# Design review: a minibinder for O-acetyl-ADP-ribose deacetylase

Target, an O-acetyl-ADP-ribose deacetylase from the Terrabacteria group: MASVRITVFNGDITQQKVDAIVNAANQSLLGGGGVDGAIHRAAGPKLLEECRQLGGCDTGDAKITGGYNLPARWVIHTVGPVWEGGGRGEAELLAGCYRSCLALAEEYSIRTIAFPAISTGIYGYPVDQATRVAVSEVAGFLAQHKSIEQVTFVCFNHPVHQAYLTVVQELND

Starting minibinder, 78 residues: MARDPHERDPAYREQNRKAAREFRREFRALSPEDQREVRRFMAEVPKQVEPYGPLDAHDRLVLLLRALRRIARRKRAR

Predicted structure:
């Protein structure tokens, strides 16, 4: 059932026409390279102005802003763990990112949300492990909450896309 | 191409200056062999990541710290 509301898409998260996109941010929330930089470029400078007022965000947590010039109405900024081998609670921190984002989505009556592959870029989280955490948390949330109509995992390359497809297909087994 | 607006922000710039200082300190403390391994790692990883745009100084510090863990793990395995 939950997998009916889950889609995997290979493309640009800044172009998604959804209620909210998730930004893989750093703890300052003041921008960065990669997807974070792309989101700020697409949203325009008012996004940074709001982010500055938030005062940062802890790893495993999330905060919400307007989407400004993005097609999405909201941006949910979350801070994933840097991979340090798996023995420093990285899985629990990554799971916290998904739970925090989904809790905010529910609070703001968000019906459609797009996630990047949090922590799998330069933060180095192994893709197979990260996609299992992501799909497990999203599927578990969707089983208990009906307000979210669609979750999209937006990925940037074929290996990540295939990893998500594999794990999402397992929900149907 | 126009630069990202956040790159001009004083707090963002300070964050990147601090990251660059920490990078230099950690890198300079490494043996020449370990420095070569860090350079190789940092050259290869961006080829594998999403092409949303260039890395900043904070991103490069993250890569250095990941490389340091790889080096430490290898030395323990000896």
């Amino acid at each position: 059932m939950a997998s009916v509301r889950i889609t995997v898409f290979n493309g640009d998260i800044t172009q998604q026409k959804v209620d909210a996109i998730v930004n893989a941010a750093n703890q300052s929330l003041l921008g960065g390279g990669g997807v974070d930089g792309a989101i700020h470029r697409a949203a325009g400078p008012k996004l940074l102005e709001e982010c500055r007022q938030l005062g940062g965000c802890d790893t495993g947590d999330a905060k919400i802003t307007g989407g400004y010039n993005l097609p999405a109405r909201w941006v949910i900024h979350t801070v994933g763990p840097v991979w340090e081998g798996g023995g420093r609670g990285e899985a629990e921190l990554l799971a916290g990112c998904y739970r925090s984002c989904l809790a905010l989505a529910e609070e703001y009556s968000i019906r459609t949300i797009a996630f990047p592959a949090i922590s799998t870029g330069i933060y180095g989280y192994p893709v197979d492990q990260a996609t299992r955490v992501a799909v497990s948390e999203v599927a578990g949330f969707l089983a208990q909450h009906k307000s979210i109509e669609q979750v999209t995992f937006v990925c940037f390359n074929h290996p990540v896309h295939q990893a998500y497809l594999t794990v999402v297909q397992e929900l149907n087994d | 191409m126009a630069r990202d607006p956040h790159e001009r922000d004083p707090a963002y710039r300070e964050q990147n200056r601090k990251a660059a200082r920490e990078f230099r300190r950690e890198f300079r403390a490494l043996s020449p062999e370990d420095q070569r391994e860090v350079r190789r790692f940092m050259a290869e990883v961006p080829k594998q990541v999403e092409p949303y745009g260039p890395l900043d100084a904070h991103d490069r510090l993250v890569l250095l710290l990941r490389a340091l863990r790889r080096i430490a793990r290898r030395k323990r395995a000896r």

The site consists mostly of target loops: a glycine-rich stretch from Asn26 to Gly34, a segment carrying Ile122 and Tyr123, and another carrying Val82 and Glu84. The binder's N-terminal loop and first helix meet the glycine-rich stretch, while its third helix lies across the other two.

All structures and outcomes here are computed, and none comes from an experiment. Each trial makes substitutions in the parent sequence, the best binder so far, and is compared with it.

## Along the glycine-rich loop

In trial 1, the binder with tyrosine in place of both Asp4 and Gln15 is predicted to outbind the parent sequence. Position 4, in the N-terminal loop, gives up a salt bridge to target Arg41 and rests on target Gly33. Position 15, in the first helix, trades a hydrogen bond to target Ser28 for one to the backbone of target Gln27, and lies against both residues. Aromatic rings plausibly suit this exposed loop, though the gain cannot be assigned to either alone. Both substitutions are carried forward.

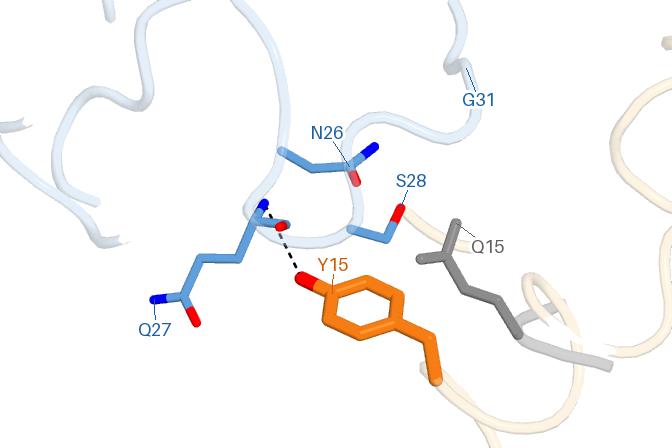
Tyrosine (orange) in place of binder Gln15 (gray), with target Asn26, Gln27, Ser28 and Gly31 in blue. Here and below, any dashes link polar atoms that lie close in one sampled model; a bond that most other predictions lack is treated as absent in the text.

In trial 2, arginine in place of Tyr52 and glutamate in place of Arg73 leave an about equally good binder, as modelled. Binder Tyr52, in the loop before the third helix, covers target Gly34, Val35, Ala38 and Phe156, whereas arginine lies along Gly33, Gly34 and Ile122. Near the end of that helix, Glu73 loses the arginine's contacts with target Glu84 and Gly85. Neither original side chain appears essential, and the parent sequence stands.

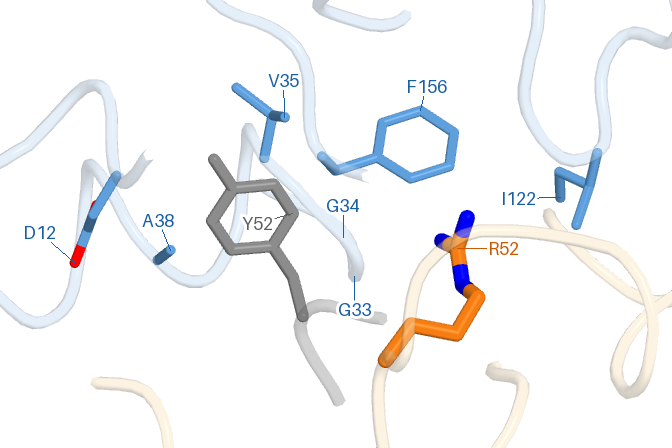
Arginine in place of binder Tyr52, with target Gly33, Gly34, Val35, Ile122 and Phe156.

Trial 3 brings glutamine in place of Tyr15 and isoleucine in place of Val62, which hurts predicted binding. Gln15 only grazes target Ser28, while Ile62, in the third helix, keeps valine's contacts with target Val82, Ile122 and Tyr123. Losing the ring is a likely cause, but binder His58 also loses its hydrogen bond to target Tyr123, so the isoleucine may share responsibility.

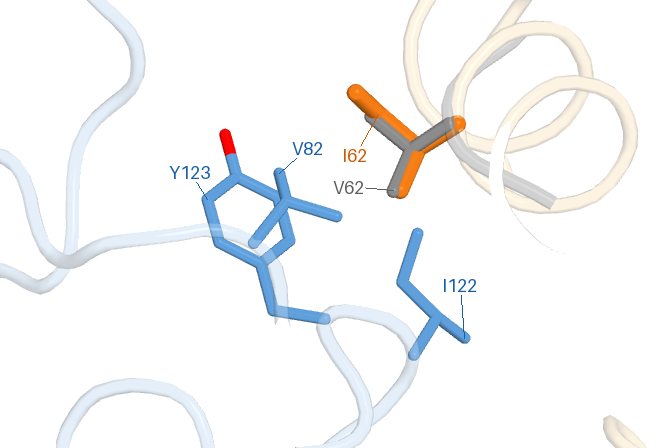
Isoleucine in place of binder Val62, with target Val82, Ile122 and Tyr123.

According to the prediction, the trial 4 variant, with arginine in place of both His6 and Leu65, binds worse than the parent sequence. Arg6 keeps histidine's hydrogen bond to the backbone of target Gly32 but no longer lies against Gly31 and Gly32. It also approaches target Arg41, where like charges may repel. Position 65, in the third helix, goes from marginal contact to nothing lasting.

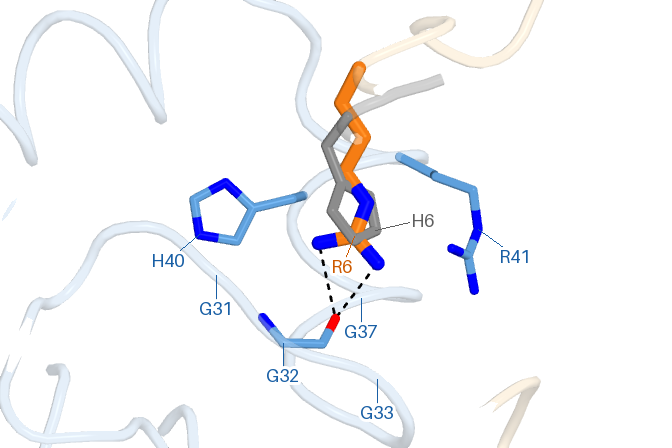
Arginine in place of binder His6, with the old binder overlaid on the new pose and target Gly31, Gly32, His40 and Arg41 shown.

Flagging trial 5, aspartate in place of His6 and tyrosine in place of His58: binding is expected to be far looser than the parent sequence's. Asp6 leaves the target's glycines and just reaches its Leu48. Tyr58 sits against target Asn26 and Tyr123 but lacks histidine's hydrogen bond to the latter. Either loss could account for the drop.

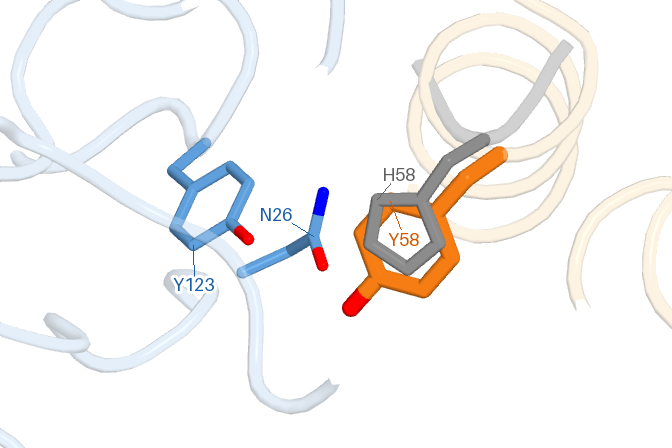
Tyrosine in place of binder His58, with target Asn26 and Tyr123.

In trial 6, the binder with arginine in place of Tyr15 and isoleucine in place of Val49 underperforms the parent sequence in the prediction. Arg15 keeps contact with target Ser28 but loses Gln27, including the backbone hydrogen bond. Ile49, in the second helix, touches target Ile122 as well as Gly121, which apparently does not compensate.

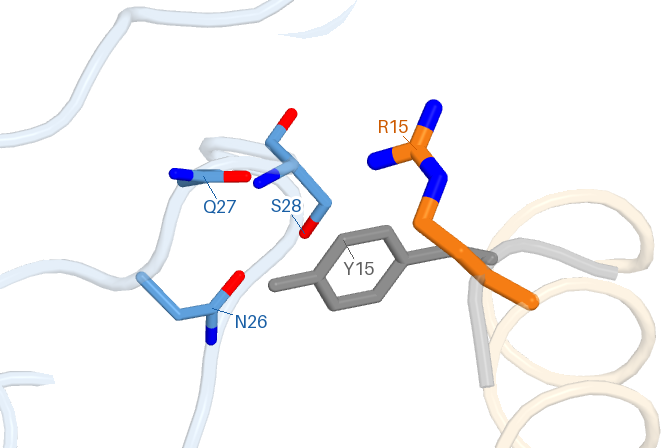
Arginine in place of binder Tyr15, with target Asn26, Gln27 and Ser28.

## Around target Val35, Ile122 and Phe156

In trial 7, threonine in place of Val49 and tryptophan in place of Tyr52 leave predicted binding about level. Thr49 shifts from target Gly121 to Ile122. Trp52 covers the same residues as tyrosine, and its backbone forms a hydrogen bond to target Arg41. The larger ring seems to fit without clear benefit, and neither substitution is kept.

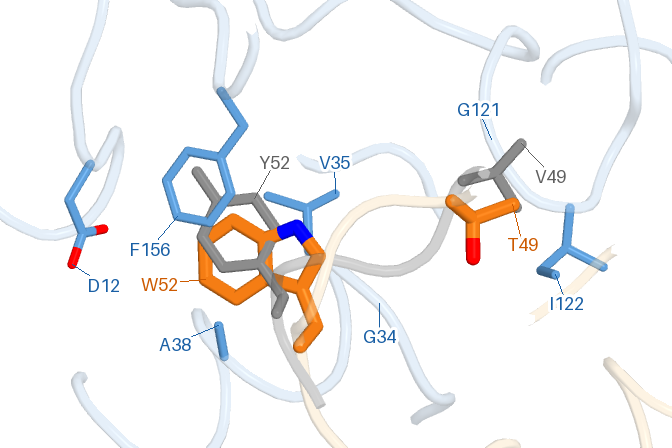
Tryptophan in place of binder Tyr52 and threonine in place of Val49, with target Val35, Ala38, Gly121, Ile122 and Phe156.

Consider trial 8, leucine in place of Tyr12 and methionine in place of Arg66, which hurts predicted binding greatly. Leu12, in the first helix, still meets target Leu30. Met66, in the third, still meets target Val82 and Tyr123, but cannot donate arginine's hydrogen bond to the backbone of Ile122. That bond may matter, although binder Tyr15 also slips off target Gln27 and binder His58 loses its hydrogen bond.

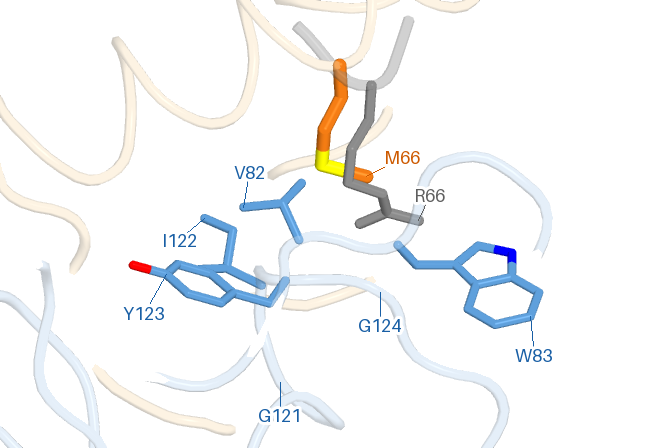
Methionine in place of binder Arg66, with target Val82, Ile122, Tyr123 and Gly124.

According to the prediction, the trial 9 variant, with isoleucine in place of Tyr52 and asparagine in place of Arg73, binds better than the parent sequence. Ile52 keeps target Gly34, Val35 and Phe156 but releases Ala38. Asn73 preserves the hydrogen bond to the backbone of target Glu84 and releases Gly85. A compact hydrophobic residue may suit the Val35 patch, but no new contact explains the gain. Both substitutions enter the parent sequence.

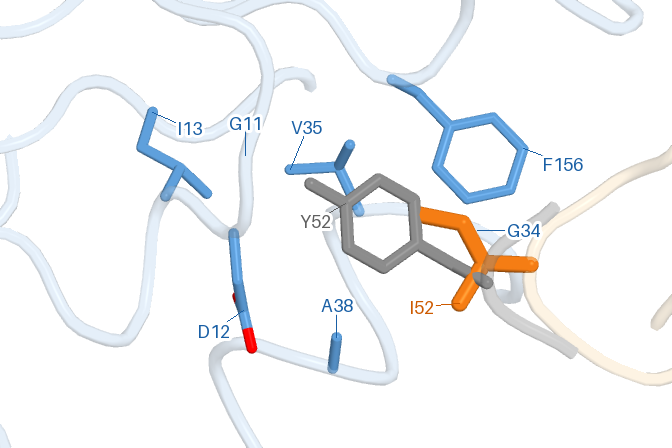
Isoleucine in place of binder Tyr52, with target Gly34, Val35, Ala38 and Phe156.

## Target Leu30, Gly31 and Gly32

Flagging trial 10, tryptophan in place of His6 and leucine in place of Ala19: computed binding is probably indistinguishable from the parent sequence's. Trp6 extends beyond target Gly31 and Gly32 to Leu30, Gly37 and His40, while binder Tyr4 comes off target Gly33. Position 19 makes no lasting contact in either form. The parent sequence stays.

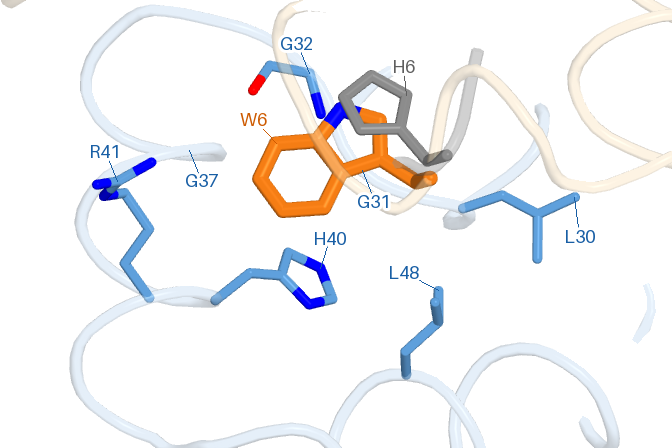
Tryptophan in place of binder His6, with target Leu30, Gly31, Gly32, Gly37 and His40.

In trial 11, the binder with glutamine in place of Tyr12 and leucine in place of Ile52 is predicted to fall far short of the parent sequence. Gln12 leaves target Leu30, and nearby binder Tyr15 loses target Gln27 and Ser28, suggesting that Tyr12 helps seat the first helix. Leu52 loses target Val35 and binder His58 its hydrogen bond, so the cost may be shared.

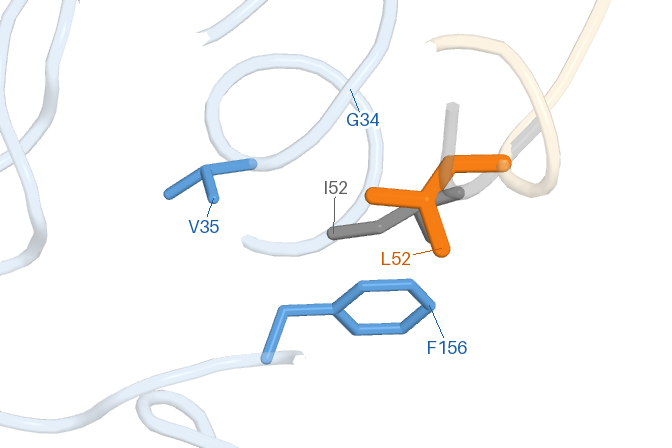
Leucine in place of binder Ile52, with target Gly34, Val35 and Phe156.

In trial 12, asparagine in place of His6 and alanine in place of Arg66 leave a far weaker binder, as modelled. Asn6 exchanges the glycine contacts for hydrogen bonds to target His40 and the backbone of Leu30. Ala66 loses arginine's whole hold on target Val82, Ile122, Tyr123 and Gly124, which seems the likelier cause.

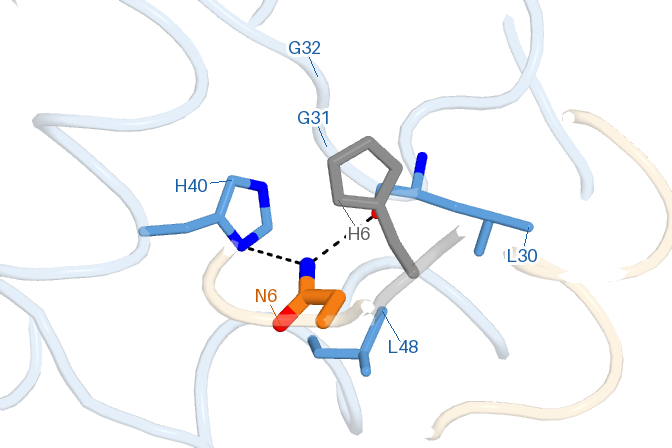
Asparagine in place of binder His6, with target Leu30, Gly31, Gly32, His40 and Leu48.

Trial 13 brings serine in place of Asp56 and glutamine in place of Arg78, with little change in predicted binding. Loop residue 56 rests on target Gly32 either way, so its charge appears dispensable. The binder's last residue has no steady contact before or after. Neither substitution is kept.

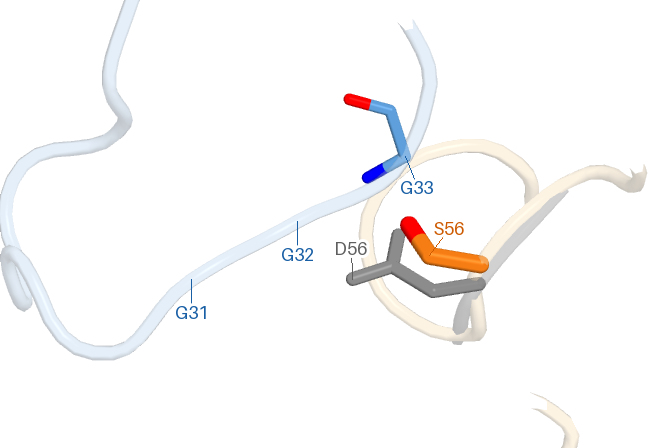
Serine in place of binder Asp56, with target Gly31, Gly32 and Gly33.

## The binder's N-terminal segment and third helix

According to the prediction, the trial 14 variant, with tryptophan in place of His6 and tyrosine in place of Leu65, binds about as well as the parent sequence. Trp6 again spreads over the glycine-rich loop. Tyr65 keeps target Val82 and adds a hydrogen bond to target Glu84, but binder Arg69 loses its salt bridge to that glutamate. These changes may cancel.

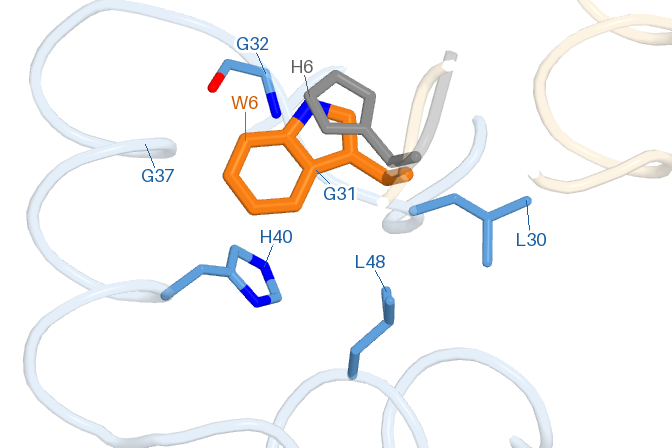
Tryptophan in place of binder His6, with target Leu30, Gly31, Gly32 and His40.

Flagging trial 15, leucine in place of Ala11 and arginine in place of Asn73: binding is expected to be much like the parent sequence's. Ala11 scarcely meets target Leu30, whereas Leu11 reaches target Arg52. Arg73 keeps the bond to target Glu84 and regains Gly85. This reversal hints that Ile52 drives the gain in trial 9, though Leu11 prevents a clean comparison.

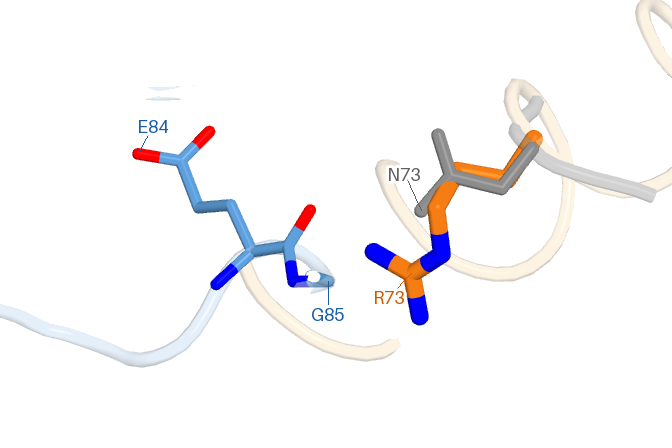
Arginine in place of binder Asn73, with target Glu84 and Gly85.

In trial 16, the binder with tryptophan in place of His6 and tyrosine in place of Arg60 roughly matches the parent sequence in the prediction. Position 60 has no lasting target contact, and Trp6 repeats its broader footprint. Covering more surface here again brings no evident advantage.

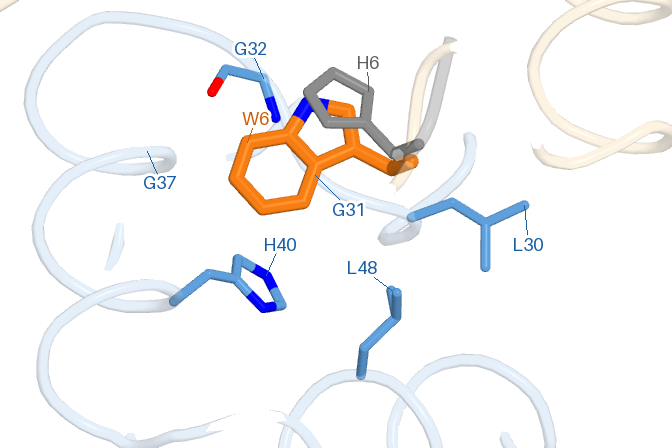
Tryptophan in place of binder His6, with target Gly31, Gly32, Gly37, His40 and Leu48.

In trial 17, serine in place of His6 and glutamate in place of Arg66 leave a binder predicted to be far weaker. The complex cannot be modelled reliably, so the new contacts are unknown. On chemical grounds, serine offers the target's glycines little surface, and glutamate cannot replace arginine as a hydrogen-bond donor to target Ile122.

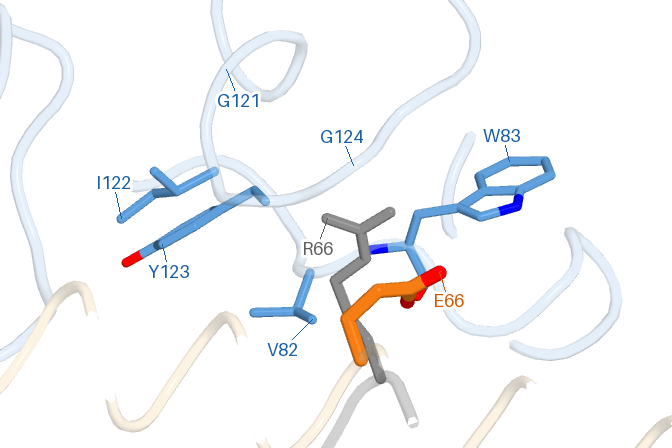
Glutamate in place of binder Arg66, with target Val82, Ile122, Tyr123 and Gly124.

Consider trial 18, glutamine in place of His6 and lysine in place of Tyr15, which hurts predicted binding. Gln6 stays on the glycine-rich loop, touching target Leu30 and Gly31 and hydrogen-bonding to the backbone of Gly32. Lys15 only brushes target Gln27 and Ser28, again suggesting that a flexible polar chain cannot stand in for the ring.

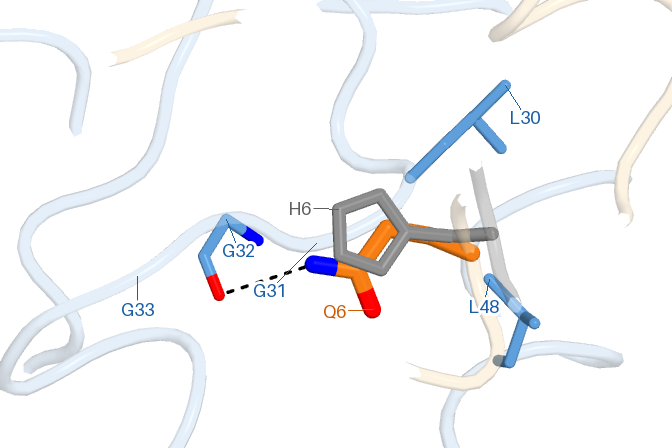
Glutamine in place of binder His6, with target Leu30, Gly31, Gly32 and Gly33.

## The whole interface

The best design comes from trial 9 and carries Tyr4, Tyr15, Ile52 and Asn73. It is predicted to bind far better than the starting design, with a confidently modelled interface.

Its sequence: MARYPHERDPAYREYNRKAAREFRREFRALSPEDQREVRRFMAEVPKQVEPIGPLDAHDRLVLLLRALRRIANRKRAR

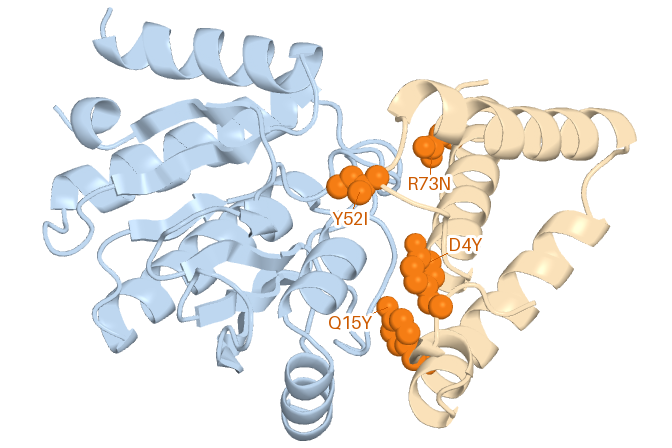
The final complex, with the target pale blue, the binder pale orange and side chains that differ from the start as orange spheres.

The predictions favor a third helix that sets hydrophobic Val62 and Leu63 on the target's Val82, Ile122 and Tyr123 surface. Binder Arg66 and His58 add hydrogen bonds there, and Arg69 pairs with target Glu84. In the first helix, they favor tyrosines at 12 and 15, against target Leu30, Gln27 and Ser28. In the binder's loops, the best combination has tyrosine at 4, histidine at 6 (tryptophan does about as well) and isoleucine at 52, facing target Val35 and Phe156. Binder positions 19, 56, 60, 73 and 78 appear tolerant of the substitutions tried.

Because substitutions come in pairs, each preference is an inference. With that caution, the predictions argue against replacing binder Arg66, removing the rings at 12 or 15, or putting a charged or small polar residue at 6. They favor keeping flat side chains against the target's loops and hydrogen-bond donors aimed at its exposed backbone.